The starting design is a 64-residue minibinder that lays its first helix and third strand against a bacterial HTH AsnC-type domain-containing protein.

Target sequence: MAPSKKPKVELDRFDLAILAILQKDNTTPQRQIGEAVNLSAPAVQRRIKRMEETGVIRANVALIDPVSVNQALTILVEVEVESEQIALLDAAKAAFTAAPEVQQCYYVTGDVDFMLVVIVPTMADYEAFTRRMFFGNANIKRFRTFVTMDPVKVGLSVPI

Starting binder sequence: SKKEYALQLAEELLENYTENGMKLVKEPTIYEDESGNVYLSAMLEDKEGKKISPDVVISDPEEN

Predicted structure:
Amino acid sequence: MAPSKKPKVELDRFDLAILAILQKDNTTPQRQIGEAVNLSAPAVQRRIKRMEETGVIRANVALIDPVSVNQALTILVEVEVESEQIALLDAAKAAFTAAPEVQQCYYVTGDVDFMLVVIVPTMADYEAFTRRMFFGNANIKRFRTFVTMDPVKVGLSVPI
Amino acid sequence: SKKEYALQLAEELLENYTENGMKLVKEPTIYEDESGNVYLSAMLEDKEGKKISPDVVISDPEEN
């Protein structure tokens, strides 16, 4: 299901304080959060549940080190399409969203159309990915490959 | 070095393409854009005749 633009959710300072704690350590017990922000544990729980239901908290997932699971390569890919017709762009977005190798996909301003973060075990796996995703799509004009040397900081944290 | 590592991976990528049935339309070239980025540039053709350039950035403006 494609994301839609939702009405702005009103967050107070307690909500923001809870989010800051959870973003640093999502295993923090709710009682401990409550002590830090001056709320009861049930009040913390109700606020977290509401933020999950409204989409402020998008997901509760583990962050995995790619090298530890034999995903040795992180590759940044710039993608240029032939046509920016809405139907063709939506098809590309859906394909990149569904691809397990694509950790992140951004539709961007500038000289290219998409920027991808791709995680694969080897260059042979990257080649197979590009055959499937780029050579198999008539709307892809060009892609450029940037091989990462050192993933200096990898994370999805939001400044709060 | 950064260039040597990137070139090694780019050449490995091209070898994988050809081993899997893609054809090089012409010999790969090394190209520098006006910003000084250096690419290993290739043109590949699949069995259905589609041509795509899988360029790999092998150095940035601050390297030789």

The binder's helix runs from target Met149 and Val147 to the helical surface around Met123 and Glu127. Binder Tyr17, Met22, Leu44 and Ile52 gather around target Phe135, while the third strand pairs backbone to backbone with target Phe143 and Thr145. All structures here, and all judgments of whether binding rises, falls or holds, come from computation rather than measurement.

Y17R leaves the binder's predicted hold on the target looser than that of the starting design, which is the current lead. Binder Tyr17 rests against target Glu127, Arg131 and Phe135 and hydrogen-bonds to Thr130. A flexible cation may be a poor substitute for a ring beside Phe135 and the like-charged Arg131, but the variant has no reliable pose to confirm this.

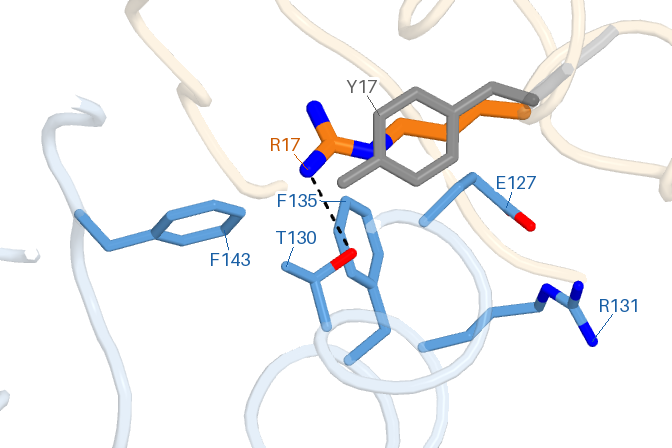
Y17R beside target Glu127, Thr130, Arg131 and Phe135, with the old side chain in gray, the new one in orange and target residues in blue. The close-ups each come from a single predicted structure, whose polar contacts are dashed; the text counts only contacts that most of the models share.

Against the target, the Y17H/V56L variant is predicted to perform worse than the current lead. Histidine keeps a ring at binder position 17 but has less reach than tyrosine, and leucine enlarges a strand residue that lies against target Thr145. The placement of this variant is uncertain, and either substitution could be responsible.

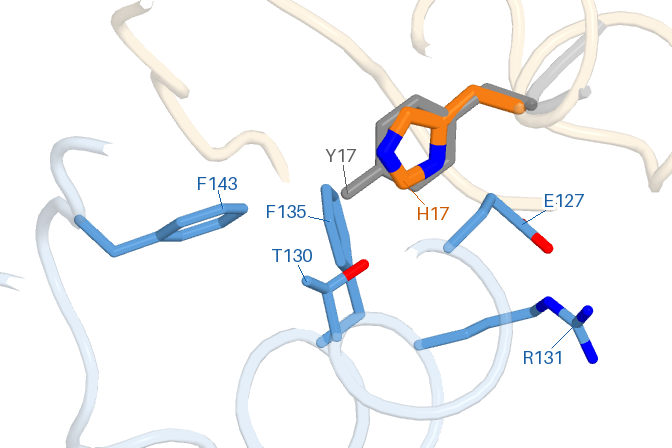
Y17H with target Glu127, Thr130, Arg131 and Phe135.

The modelled interface after L9I/N16D is plausibly as stable as before. Binder Ile9 touches target Met123 and Val147, just as leucine does. Asp16 stays against target Glu127 but loses Ala124, and a salt bridge appears between binder Asp55 and target Arg144. Small gains and losses may cancel, and the lead is unchanged.

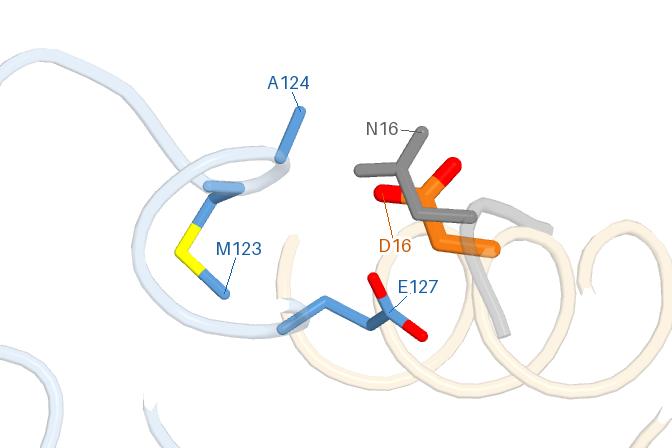
N16D with target Met123, Ala124 and Glu127.

Looked at N16P today, and the predicted call is that it greatly reduces binding. Binder Asn16 sits in the first helix, against target Ala124 and Glu127. Proline lacks the amide hydrogen that helical bonding needs, so it probably distorts this stretch, although no dependable pose is available to show it.

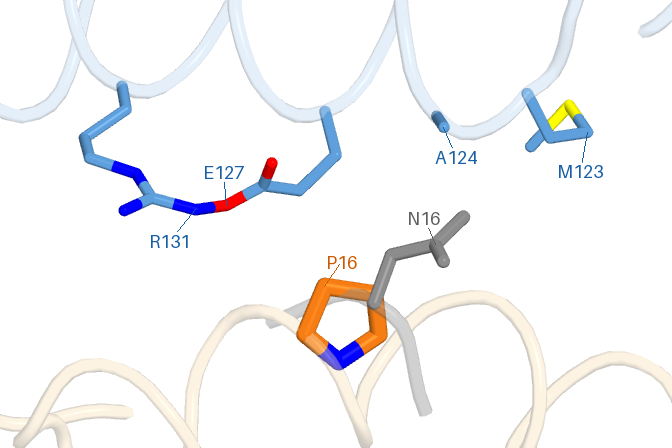
N16P near target Met123, Ala124, Glu127 and Arg131.

It seems that E12V, placed in the current lead, is inconsequential for predicted binding. Glutamate and valine at binder position 12 both lie against target Met123. The contact apparently needs only some side-chain carbon, with little regard for charge. Glu12 stays.

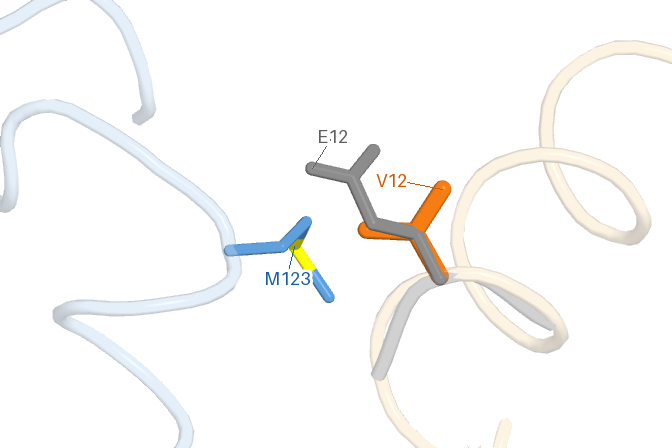
E12V beside target Met123.

L44E loosens the computed hold on the target relative to the current lead. Binder Leu44, on the second strand, helps cover target Phe135. The variant cannot be placed with confidence, but a carboxylate would plausibly be costly to bury against that nonpolar ring.

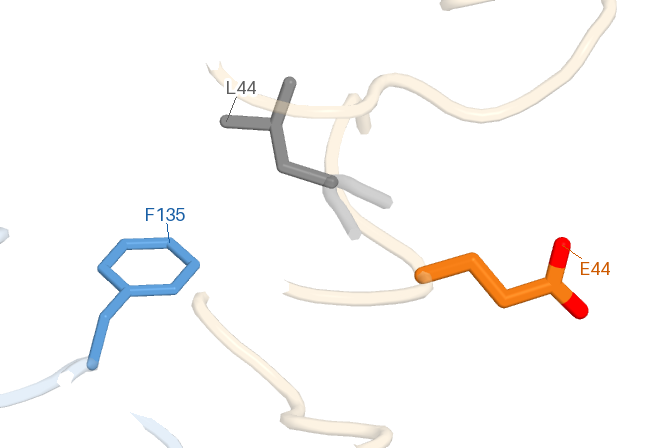
L44E beside target Phe135, with the variant laid onto the earlier design's pose.

The L9A/Y17S variant performs on par with the current lead in the prediction. Binder Ala9 keeps target Val147 but loses Met123, and Ser17 retains only Glu127. Elsewhere, binder Asn20 shifts its packing from target Glu127 to Arg131, Lys50 settles against target Ala138, and Asp55 bridges to target Arg144. These adjustments may offset the losses. The pair is not kept, but it shows that the tyrosine is dispensable in at least one setting.

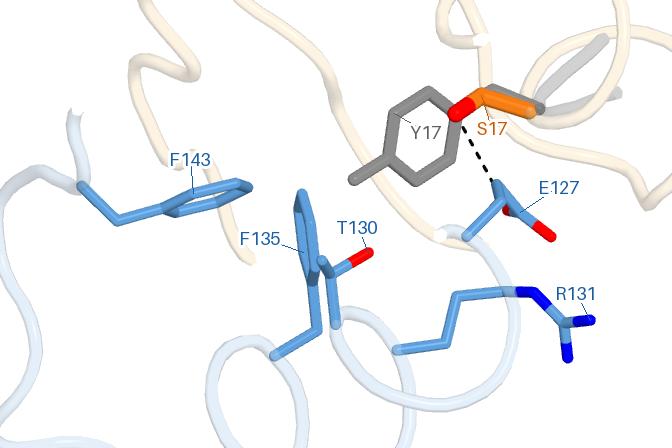
Y17S with target Glu127, Thr130, Arg131 and Phe135.

With Y39Q, the computed interface is plausibly as stable as before. Binder Tyr39, on the second strand, both touches and hydrogen-bonds to target Arg144. Glutamine keeps the touch without the bond, and binder Val57 now reaches the same arginine. That hydrogen bond appears to matter little, and the lead stands.

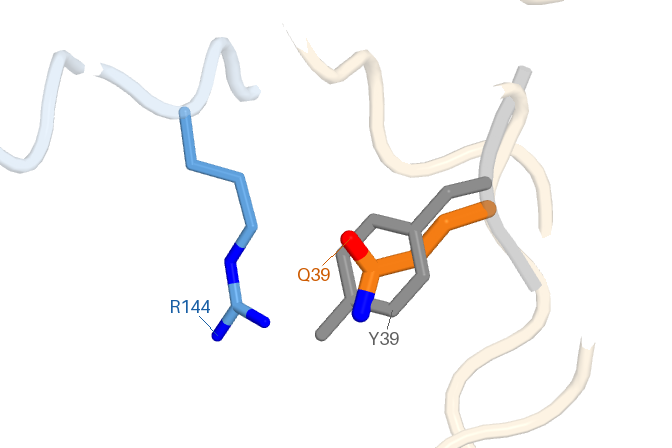
Y39Q beside target Arg144.

Next is P54A, and the predicted call is that it enhances binding. Alanine at binder position 54 touches target Phe143, as proline does. Around it, binder Ser53 gains a backbone hydrogen bond with target Lys141, Lys50 meets target Ala138, and Asp55 forms a salt bridge with target Arg144. That bridge also appears in variants with no predicted gain, so the likelier explanation is that removing proline's constraint lets the strands pair further. This variant becomes the current lead.

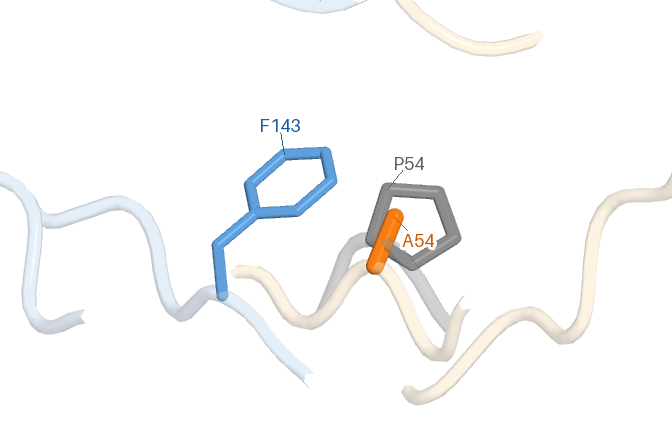
P54A beside target Phe143.

It seems that S53I/D55E, added to the current lead, is favorable to predicted binding. Binder Ile53 keeps serine's backbone bonds to target Lys141 and Phe143 and its contact with Arg142. Glu55 preserves the strand pairing and the salt bridge to target Arg144 but gives up Arg142, while binder Val57 picks up Arg144. The contacts do not clearly explain the gain. Both new residues suit a strand better than those they replace, which may help, though neither is tested alone. Both are carried forward.

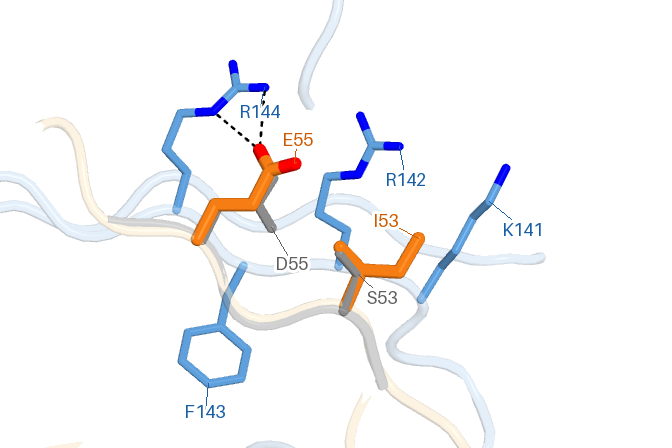
S53I and D55E with target Lys141, Arg142, Phe143 and Arg144.

K50R/I52Y leaves the predicted hold far looser than in the current lead. Binder Ile52 nestles among target Phe134, Phe135, Ile140 and Phe143, whereas tyrosine keeps only Phe135 and hydrogen-bonds to the Gly136 backbone. Arg50 also turns to target Gly136, abandoning lysine's bonds to the backbone of Ala138 and Ile140, and binder Leu44 loses target Phe135. The tyrosine may be too large and polar for this hydrophobic cluster, but its effect cannot be separated from the arginine's.

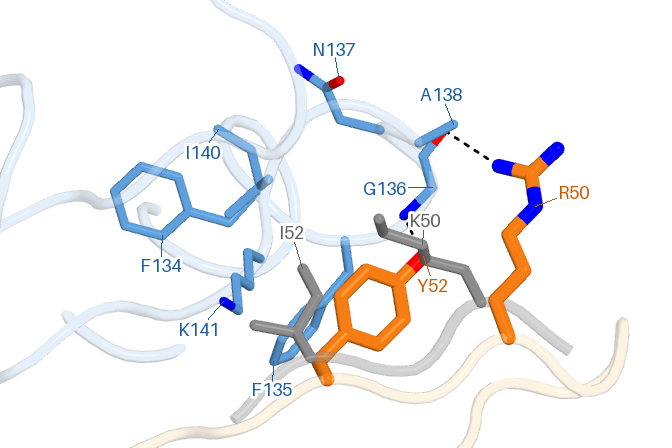
I52Y and K50R with target Phe134, Phe135, Gly136, Ala138 and Ile140.

Against the target, the L9K/N16L variant is expected to perform better than the current lead. Binder Lys9 still touches target Met123 and Val147, presumably through its carbon chain. Leu16 keeps target Ala124 and Glu127 and adds Met123, and binder Lys50 gains a bond to the target Asn137 backbone. Leucine favors helices and offers methionine a nonpolar partner, which could explain the gain, though the pair shares the credit. Both join the lead.

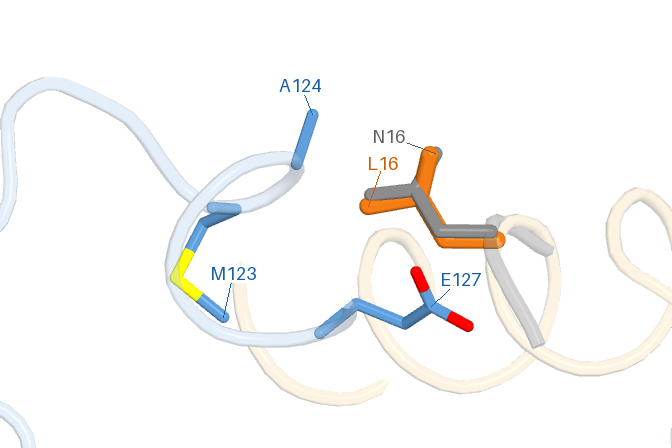
N16L with target Met123, Ala124 and Glu127.

After E55M, the modelled interface is plausibly less stable. Methionine at binder position 55 keeps the backbone pairing and lies against target Arg142 and Arg144, but it cannot form glutamate's salt bridge to Arg144. Binder Tyr31 also loses its hydrogen bond to that arginine, and contacts from Tyr5 and Lys50 lapse. Packing alone seems insufficient beside this positive patch, so Glu55 stays.

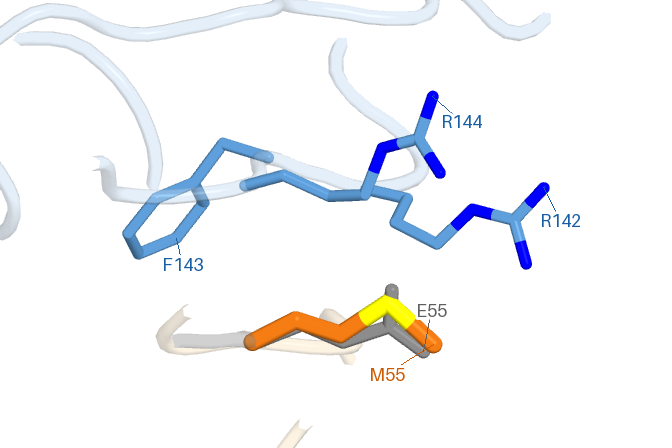
E55M with target Arg142, Phe143 and Arg144.

Looked at Y39V, and the predicted call is stronger binding. In the current lead, binder Tyr39 only leans on target Arg144, and valine does the same. With the ring gone, binder Asp33 forms a salt bridge to that arginine, while Glu55 adds one to target Arg142 and a backbone hydrogen bond to Thr145. A compact, strand-favoring residue may give the acids better access. Glutamine brought no such gain in an earlier lead, so removing the ring may not be enough. Val39 is kept.

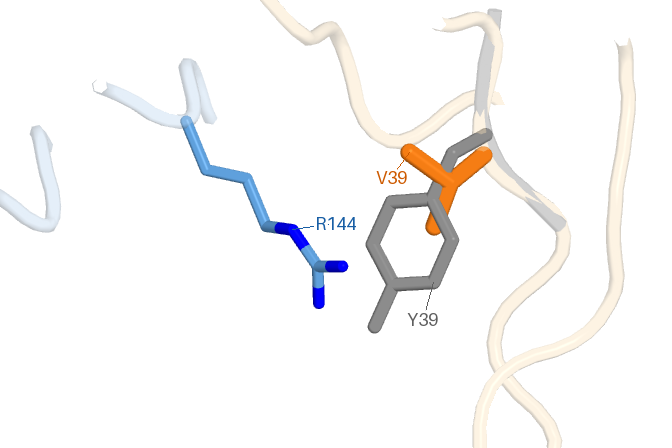
Y39V beside target Arg144.

It seems that Y17R/A54M is strongly unfavorable to predicted binding in the current lead. Binder Arg17 keeps tyrosine's contacts with target Glu127, Thr130 and Phe135 and even adds a salt bridge to Glu127. Met54 still touches target Phe143, while binder Glu55 loses its added bond to Thr145. These contacts do not account for so large a drop. Y17R also scores poorly alone, and methionine may crowd the paired strands, but their shares are unknown.

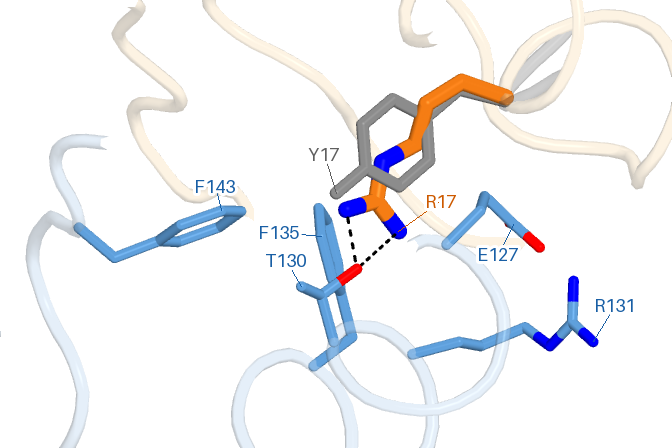
Y17R with target Glu127, Thr130, Arg131 and Phe135.

Q8K/K51R leaves the computed hold on the target about as it was. Neither binder position makes a lasting target contact before or after substitution, which probably explains the indifference. The pair is not kept.

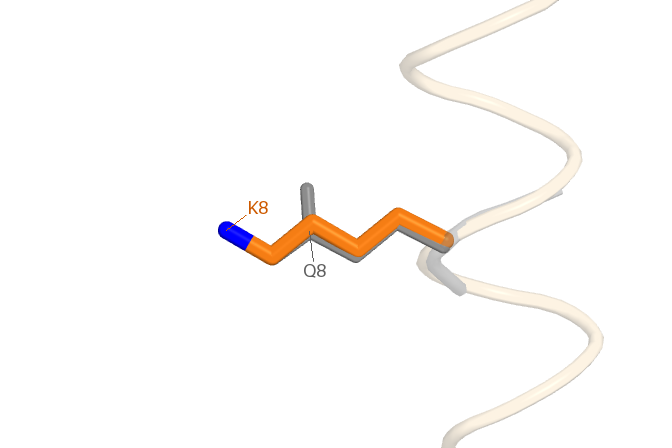
Q8K on the binder, with no target residue close enough to be drawn.

The best design overall carries L9K/N16L/Y39V/S53I/P54A/D55E. It is predicted to bind far better than the starting design, and its interface is modelled with confidence.

Final binder sequence: SKKEYALQKAEELLELYTENGMKLVKEPTIYEDESGNVVLSAMLEDKEGKKIIAEVVISDPEEN

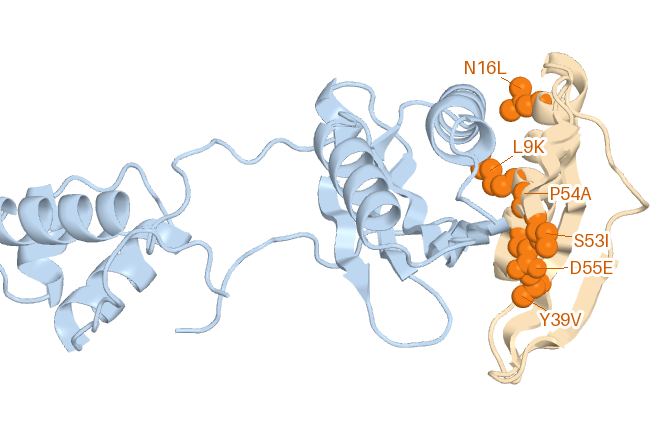
The whole final complex, with the target in pale blue, the binder in pale orange and side chains that differ from the start as orange spheres.

The predictions favor a binder that pairs an uninterrupted strand with target Lys141 through Thr145, with small alanine rather than proline at binder position 54 and a strand-friendly residue such as isoleucine at 53. Target Arg142 and Arg144 are best met by acids, here binder Glu55 and Asp33, with compact valine nearby at 39. The hydrophobic patch around target Phe135 favors aliphatic side chains at binder positions 44 and 52, and the preferred designs keep Lys50 bonded to the neighboring target loop.

Along the binder's helix, the predictions favor leucine at 16, near target Met123, and tolerate varied side chains at 9 and 12. Tyrosine remains the safest choice at 17, although serine passes alongside L9A. They argue against proline at 16, arginine at 17, a negative charge at 44 and loss of the acid at 55, and against the combinations K50R/I52Y, Y17H/V56L and Y17R/A54M.